# A nanobody against a DUF4288 protein

The surface this nanobody covers belongs to a DUF4288 domain-containing protein from Actinomycetes. It takes in a helix bearing glutamates and a tyrosine, a loop with two tryptophans, parts of neighbouring strands, and a loop near the end of the chain.

Target sequence: MSDQVGGWYSVRCIFRWTTWQDTPFEERILLWQAQSLRDAIALAESEAREYAQGNQVDYVGLAQAYALPTANEIGSGVEVFSLLRDSELPPDEYLSSYFDTGRERLGDLDPEDA

Starting nanobody: EVQLQASGGGLVQPGGSLRLSCAASGITFVPSHTSWYRQAPGKQREVVATIFSFGQTLYQDSVEGRFTISRDMAKNTVYLQMNSLKPEDTAVYFCNADISYGKTKNYWGQGTQVTVSS

The two are predicted to dock like this:
């Protein structure tokens, strides 16, 4: 149950970097403390428009919003996203179909021994 | 207070190289991304290269293959290695860091002049 400071929410907003030839999409997930999911979405979209304006990218839209199961603590092991997807694919094909398609620009591991 | 100090500009002949540095102070968090912009006389400021907190990079087509953006986390410094410089690269170069912590904030360094002429 939320108190005066509200609960925690994670919100995924989508952007397109249209000033680059490849025009890649960027997905940003931010955590927000708010009194409701609706309020968290308003905060997230306000920040998304500021981000887009400040970086000359297009804000495409909100993709997901999620109320965290923990009210007032963010720390190691806190769930920030959960989704069920129906699929008949075998596990390896599921992963390659939805997550490791070869078209992601994901971060590498931190520099070795740094 | 977050401050960015850009340096490393200068006069160089076509085909030459320069390395720009953007040293950050007052940072408690890694920026979401750090970018180099440039502005030639009479033109709008344009983004040249970006490095994201997760290590991926983006380049303007006209510099891809010639410029490399990189960072040294221990020194809180982002670099732009500029090779095979052309007269059209002449501009004032600025660094920008986007720090998204509760609210997006962009910090700008002062410009450093790069001049490519024979």
């Amino acid at each position: 149950m939320s108190d005066q400071v509200g609960g925690w929410y994670s919100v995924r907003c989508i952007f397109r970097w249209t000033t680059w030839q490849d025009t890649p999409f960027e997905e940003r997930i931010l955590l927000w403390q708010a009194q409701s999911l609706r309020d968290a979405i308003a905060l997230a979209e306000s920040e998304a428009r500021e981000y887009a304006q400040g970086n000359q990218v297009d804000y495409v839209g909100l993709a997901q919003a999620y109320a965290l199961p923990t009210a007032n603590e963010i720390g190691s092991g806190v769930e920030v996203f959960s989704l069920l997807r129906d699929s008949e694919l075998p596990p390896d094909e599921y992963l390659s179909s939805y997550f490791d398609t070869g078209r992601e620009r994901l971060g590498d591991l931190d520099p070795e021994d740094a | 207070e977050v401050q960015l100090q850009a340096s490393g500009g200068g006069l160089v002949q076509p085909g030459g190289s320069l390395r720009l540095s953007c040293a950050a102070s007052g940072i408690t968090f890694v920026p979401s991304h750090t970018s180099w912009y440039r502005q030639a006389p009479g033109k709008q400021r344009e983004v040249v290269a970006t490095i994201f907190s997760f290590g991926q990079t983006l380049y303007q087509d006209s510099v891809e293959g010639r410029f490399t953006i990189s960072r040294d986390m221990a020194k809180n410094t982002v670099y732009l290695q500029m090779n095979s410089l052309k007269p059209e690269d002449t501009a004032v170069y600025f660094c920008n860091a986007d720090i998204s912590y509760g609210k997006t904030k962009n910090y700008w360094g002062q410009g450093t002049q790069v001049t490519v002429s024979s």

All structures here, and all changes in binding, are computed rather than measured. Numbering runs sequentially along each chain, not by an antibody scheme. Each variant is compared with its parent, the best design so far. Residues belong to the binder unless marked as the target's.

## CDR2 and the target's loops, with CDR3 at the helix

Q: The starting design has no reliable pose from which to read contacts. Does changing phenylalanine 52 to tyrosine and aspartate 98 to tyrosine sacrifice predicted binding strength?

A: Yes, predicted strength drops. The variant also lacks a reliable pose, so contacts cannot explain why.

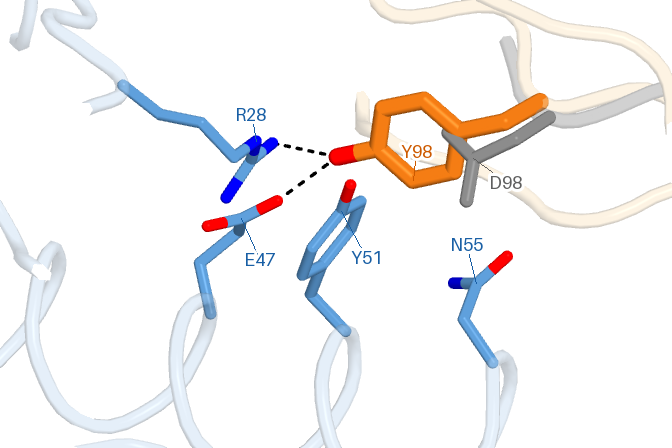
Aspartate 98 to tyrosine, with the old side chain gray, the new one orange, and target Arg28, Glu47, Tyr51 and Asn55 blue. The close-ups each come from a single predicted structure, whose polar contacts are dashed; the text counts only contacts that most of the models share.

Q: Still without contacts to consult, what would you expect from glutamine 56 to leucine with tyrosine 59 to valine?

A: Predicted binding strengthens, and this becomes the parent. A pose emerges in which Leu56 rests against target Arg105 and Leu106, while Val59 grazes target Trp20. Nonpolar packing by the leucine may help settle the binder.

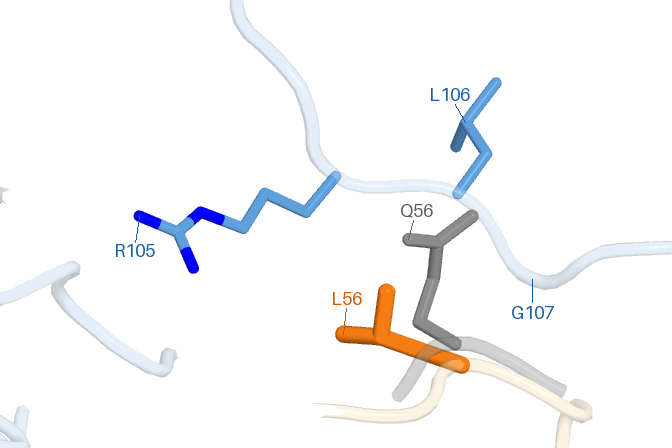
Glutamine 56 to leucine, beside target Arg105, Leu106 and Gly107.

Q: Leu58 lies against target Trp20 and Arg105. Thr104 touches target Tyr51 and hydrogen-bonds to target Glu47. Does leucine 58 to tryptophan with threonine 104 to isoleucine help or hurt?

A: Neither, in the prediction, so the parent stays. Trp58, Asp61 and the Val59 backbone gain hydrogen bonds to target Gln21, while isoleucine loses the bond to target Glu47. Gains and losses may cancel.

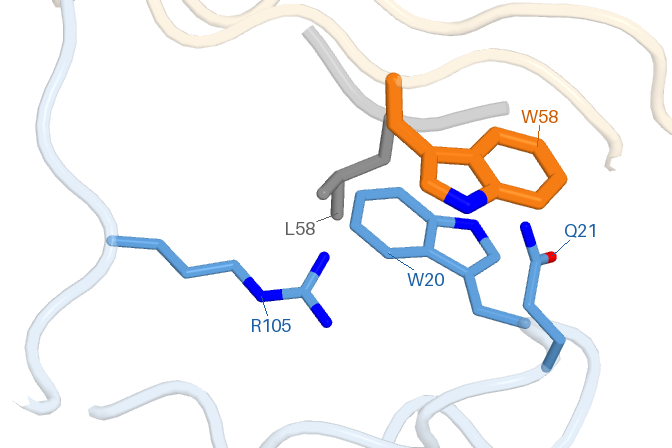
Leucine 58 to tryptophan, beside target Trp20, Gln21 and Arg105.

Q: Leu58 meets target Trp20 and Arg105, and Val59 skims that tryptophan. Does leucine 58 to isoleucine with valine 59 to tyrosine sacrifice predicted strength?

A: No, it is preserved, and the parent stays. Ile58 keeps only target Trp20. Restoring Tyr59 without evident cost suggests that Leu56 drives the earlier gain.

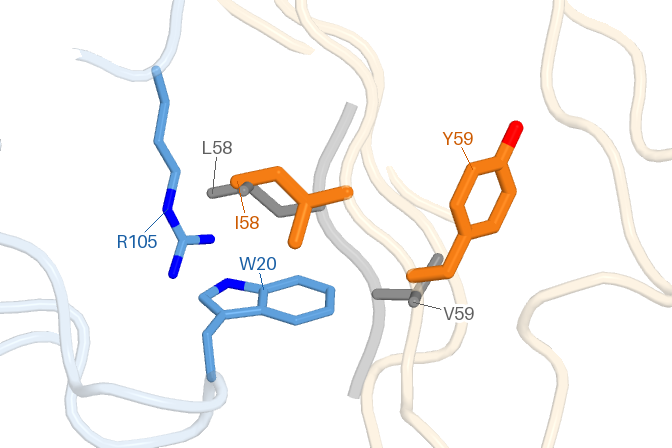
Leucine 58 to isoleucine and valine 59 to tyrosine, near target Trp20 and Arg105.

Q: Phe52 leans on target Trp17, and Asn106 on target Gly54. What would you expect from phenylalanine 52 to proline with asparagine 106 to leucine?

A: Much weaker predicted binding, with no dependable pose. Proline removes an aromatic ring and may distort CDR2, while leucine removes a polar group beside the helix.

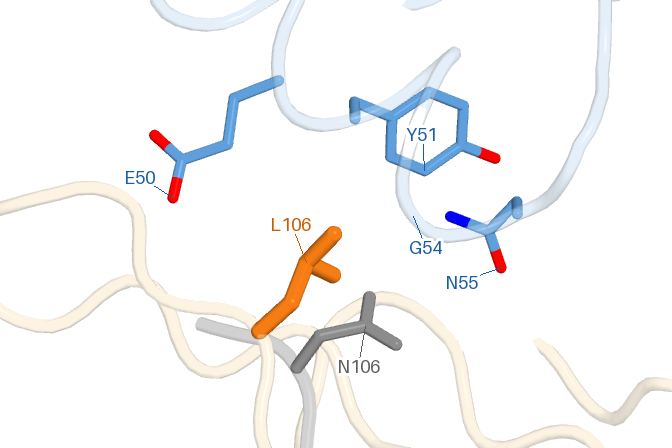
Asparagine 106 to leucine, near target Glu50, Tyr51, Gly54 and Asn55.

Q: Leu56 contacts target Arg105 and Leu106, and Asn106 contacts target Gly54. Does leucine 56 to histidine with asparagine 106 to aspartate help or hurt?

A: It hurts predicted binding, and the placement becomes uncertain. Histidine may be too polar for leucine's site, or the new charge may suit the helix poorly.

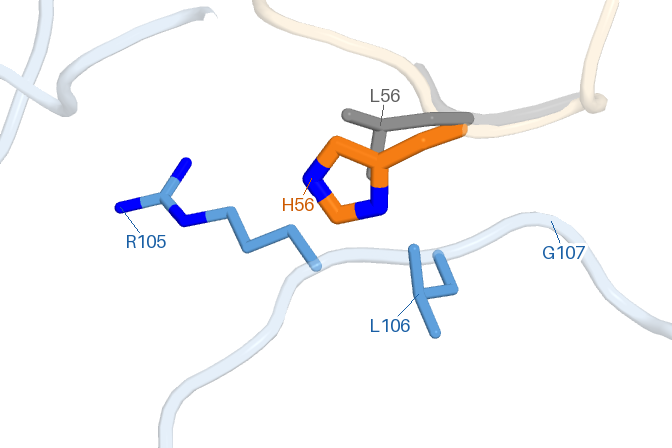
Leucine 56 to histidine, beside target Arg105, Leu106 and Gly107.

Q: Gly55 brushes target Gly107 and Asp108, next to Leu56 on target Arg105 and Leu106. Does glycine 55 to leucine with leucine 56 to isoleucine sacrifice predicted strength?

A: Yes, it falls, and no trustworthy pose remains. The turn may need glycine's flexibility, though isoleucine's branching could also matter.

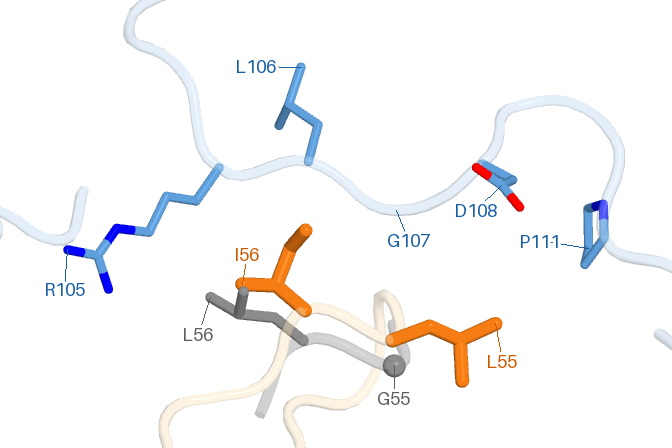
Glycine 55 to leucine and leucine 56 to isoleucine, along target Arg105 through Asp108.

## The helix's glutamates and the tip of CDR2

Q: Asp98 touches target Tyr51 and hydrogen-bonds to target Asn55, while Lys103 scarcely reaches target Glu50. What would you expect from aspartate 98 to asparagine with lysine 103 to arginine?

A: Stronger predicted binding, and both are carried forward. Arg103 forms a salt bridge with target Glu50, and Asn106 bonds to the backbone of target Gly54. Asn98 stays on target Tyr51 but loses the hydrogen bond. Both the bridge and the removal of negative charge near an acidic helix plausibly contribute.

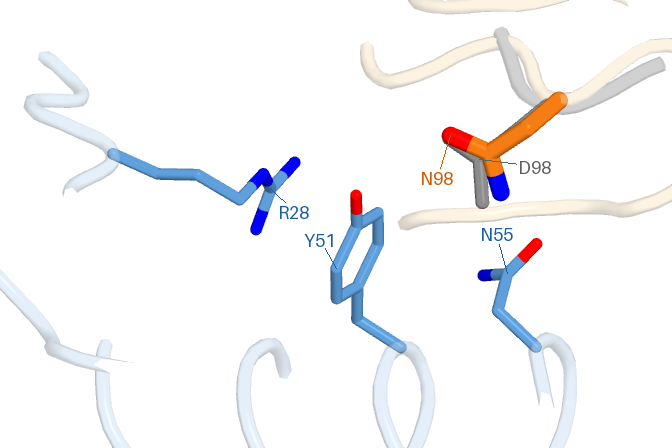
Aspartate 98 to asparagine, beside target Arg28, Tyr51 and Asn55.

Q: Phe54 grazes target Arg105 and Gly107, Leu58 meets target Trp20 and Arg105, and Asn98 meets target Tyr51. Does combining phenylalanine 54 to arginine, leucine 58 to valine and asparagine 98 to glycine help or hurt?

A: It hurts predicted binding badly, leaving no reliable pose. Two side chains shrink, and the new arginine may repel target Arg105, but these effects cannot be separated.

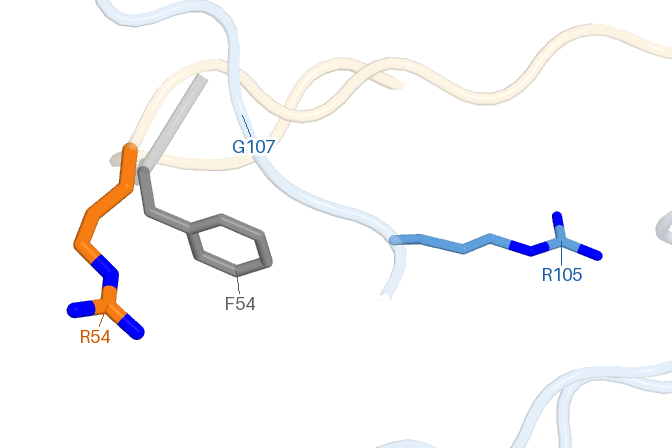
Phenylalanine 54 to arginine, overlaid on the parent's pose near target Arg105 and Gly107.

Q: Leu56 sits on target Arg105 and Leu106, and Arg103 pairs with target Glu50. Does leucine 56 to phenylalanine with arginine 103 to histidine sacrifice predicted strength?

A: Yes, it declines. Phe56 misses target Leu106, and the mostly uncharged histidine replaces the salt bridge with a hydrogen bond, probably a poorer match for glutamate.

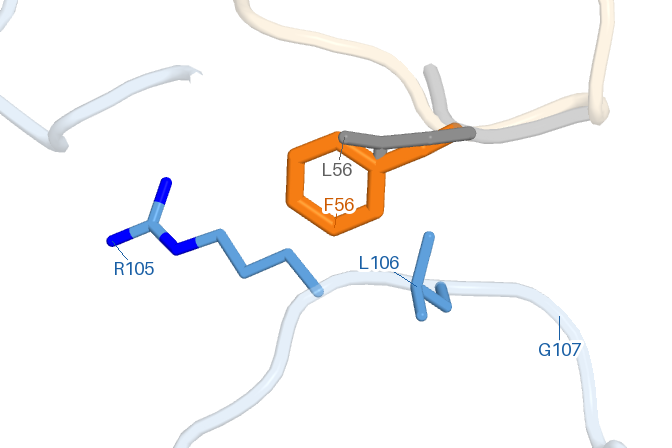
Leucine 56 to phenylalanine, beside target Arg105, Leu106 and Gly107.

Q: Phe54 skims target Arg105 and Gly107, Val59 skims target Trp20, and Thr104 lies against target Glu47, Glu50 and Tyr51. What would you expect from phenylalanine 54 to tryptophan, valine 59 to histidine and threonine 104 to serine?

A: Predicted binding improves, making this the parent. Trp54 settles on target Leu106 and Gly107, Ser104 adds a backbone hydrogen bond to target Glu50, and His59 remains peripheral. The broader ring may reach further, and serine may fit closer to the helix.

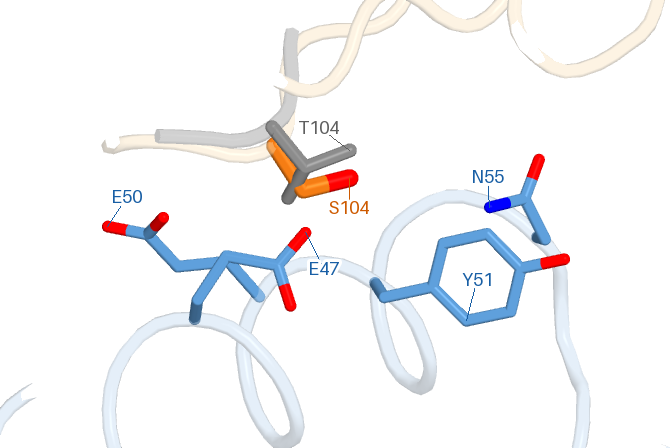
Threonine 104 to serine, beside target Glu47, Glu50, Tyr51 and Asn55.

Q: Arg103 bridges to target Glu50, and Asn106 touches target Gly54. Does arginine 103 to lysine with asparagine 106 to serine help or hurt?

A: It hurts in the prediction. Lysine keeps the salt bridge and serine bonds to the backbone of target Gly54, so the contacts do not explain the loss.

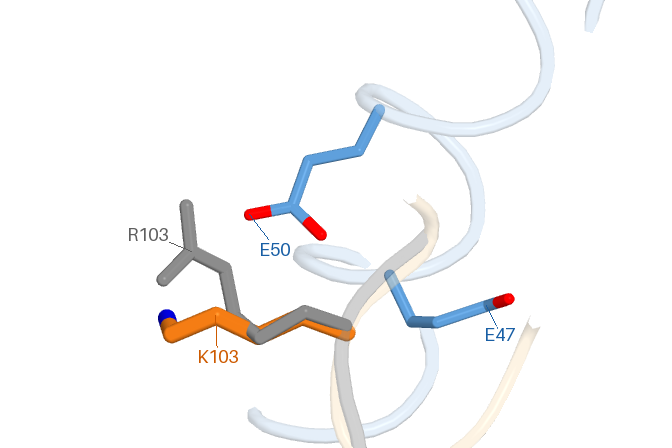
Arginine 103 to lysine, beside target Glu47 and Glu50.

Q: Gly102 just reaches target Trp32 and Glu47, next to Arg103's bridge with target Glu50. Does glycine 102 to leucine with arginine 103 to glycine sacrifice predicted strength?

A: Yes, a great deal. Neither new residue holds a steady contact. Ser100 loses its hydrogen bonds to target Arg28 and Glu47, and Ser104 its backbone bond to target Glu50, suggesting that CDR3 shifts.

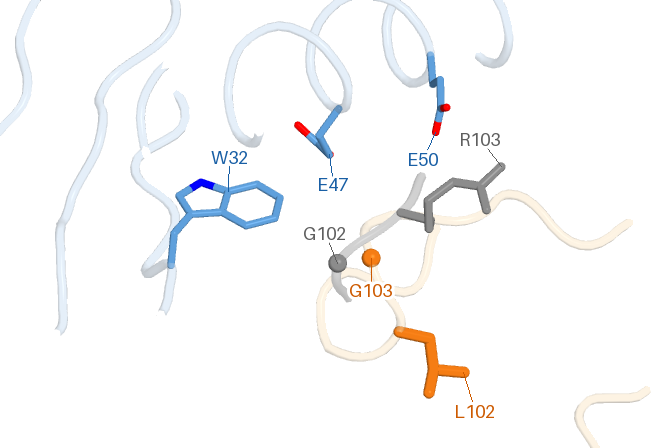
Glycine 102 to leucine and arginine 103 to glycine, near target Trp32, Glu47 and Glu50.

## The tryptophan loop and its surroundings

Q: His33 contacts target Trp17, Tyr51 and Asn55, hydrogen-bonding to the tyrosine, and Thr50 touches target Trp20. What would you expect from histidine 33 to isoleucine with threonine 50 to leucine?

A: Stronger predicted binding, and both are kept. Ile33 retains those neighbours without the hydrogen bond, Leu50 spans target Trp17 and Trp20, and Gln60 also reaches the latter. Nonpolar side chains probably suit this aromatic patch better.

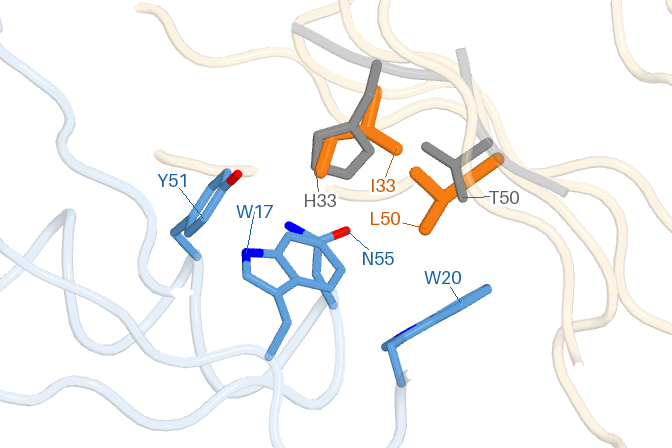
Histidine 33 to isoleucine and threonine 50 to leucine, beside target Trp17, Trp20, Tyr51 and Asn55.

Q: Ser53 has no lasting target contact, and His59 grazes target Trp20. Does serine 53 to tyrosine with histidine 59 to threonine help or hurt?

A: Neither, as modelled, and the parent stays. Both positions remain marginal to the interface, which likely explains their tolerance.

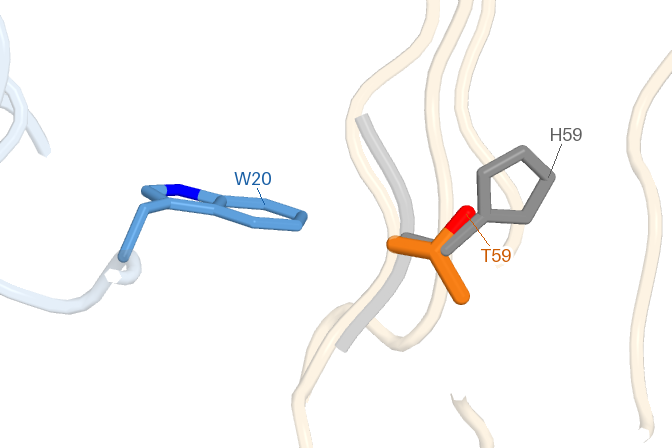
Histidine 59 to threonine, near target Trp20.

## The CDR3 turn and its flanks, with CDR2

Q: Leu56 now touches only target Arg105, Gly102 brushes target Trp32 and Glu47, and Ser104 meets target Glu47, Glu50 and Tyr51. Does combining leucine 56 to isoleucine, glycine 102 to leucine and serine 104 to valine sacrifice predicted strength?

A: Yes, heavily. Ile56 gains neighbours and Val104 keeps serine's contacts, but Asn98 leaves target Tyr51 and Asn106 loses its bond to target Gly54. Replacing the glycine may loosen CDR3's fit along the helix.

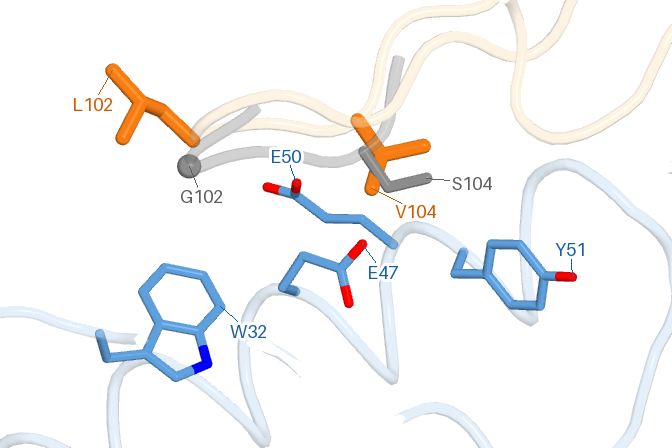
Serine 104 to valine and glycine 102 to leucine, near target Trp32, Glu47, Glu50 and Tyr51.

Q: Leu58 rests on target Trp20, and Gly102 skims target Trp32 and Glu47. What would you expect from leucine 58 to tyrosine with glycine 102 to isoleucine?

A: Far weaker predicted binding. Tyr58 keeps target Trp20, but Val47 and Gln60 lose it, and Ile102 finds no steady partner. Every variant replacing Gly102 fares much worse, suggesting that the turn needs glycine, although none changes it alone.

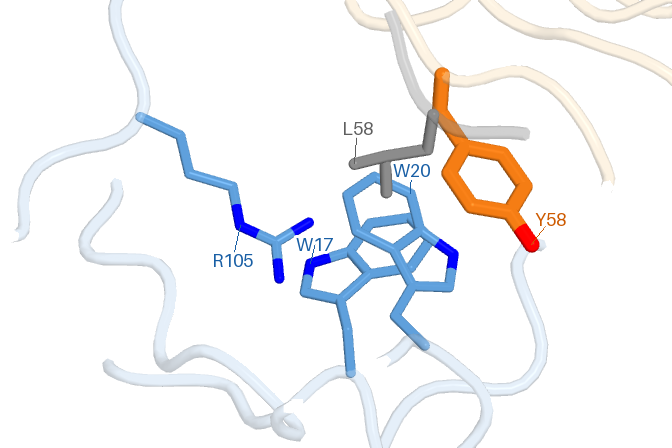
Leucine 58 to tyrosine, beside target Trp17, Trp20 and Arg105.

Q: His59 brushes target Trp20, and Asn98 lies against target Tyr51 and Asn55. Does histidine 59 to tyrosine with asparagine 98 to phenylalanine help or hurt?

A: It hurts modelled binding. Phe98 adds contact with target Glu50, but Arg103 loses its salt bridge there and Ser100 its bond to target Glu47. The ring probably crowds this polar network.

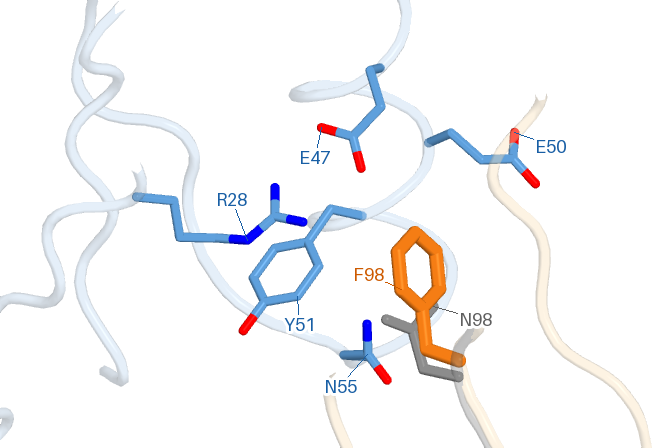
Asparagine 98 to phenylalanine, among target Arg28, Glu47, Glu50, Tyr51 and Asn55.

Q: Leu56 touches target Arg105, and Ser104 sits against target Glu47, Glu50 and Tyr51. Does leucine 56 to asparagine with serine 104 to arginine sacrifice predicted strength?

A: Yes, severely, and the pose becomes unreliable. Arginine may be too bulky despite the nearby glutamates, while asparagine gives up leucine's nonpolar surface.

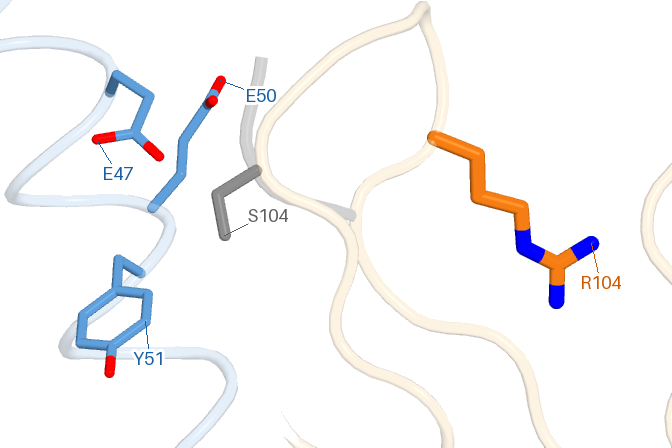
Serine 104 to arginine, overlaid on the parent's pose near target Glu47, Glu50 and Tyr51.

## The whole interface

The best design is the variant that introduces Ile33 and Leu50, and it inherits Trp54, Leu56, His59, Asn98, Arg103 and Ser104. Its predicted binding is far better than the starting design's, and its modelled interface is confident.

Final sequence: EVQLQASGGGLVQPGGSLRLSCAASGITFVPSITSWYRQAPGKQREVVALIFSWGLTLHQDSVEGRFTISRDMAKNTVYLQMNSLKPEDTAVYFCNANISYGRSKNYWGQGTQVTVSS

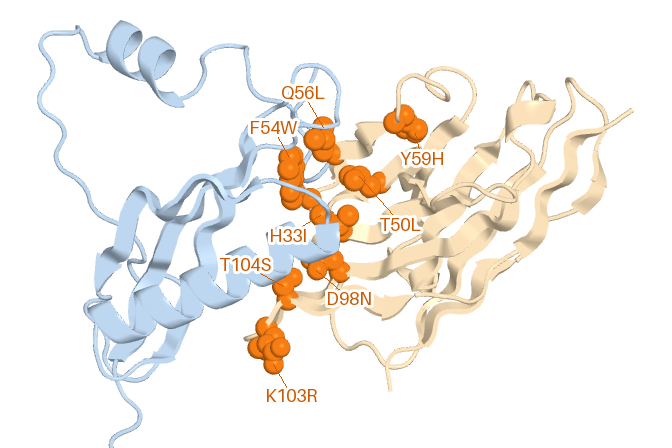
The final complex, with the target pale blue, the binder pale orange and side chains that differ from the start as orange spheres.

The predictions favor nonpolar cover for target Trp17 and Trp20, supplied by Ile33, Leu50, Phe52 and Leu58 with support from framework Val47 and Gln60. Against target Arg105 through Gly107, they favor a broad aromatic ring at binder position 54 and leucine at 56.

Along the helix, they favor compact polar side chains and one well-placed positive charge. Arg103 pairs with target Glu50, Ser100 bonds to target Arg28 and Glu47, and Asn98, Ser104 and Asn106 line the helix face.

Binder positions 53 and 59 appear tolerant. As far as combined substitutions can show, the predictions argue against replacing Gly102 or Gly55, adding bulk at 98 or 104, placing proline at 52, or making 56 polar.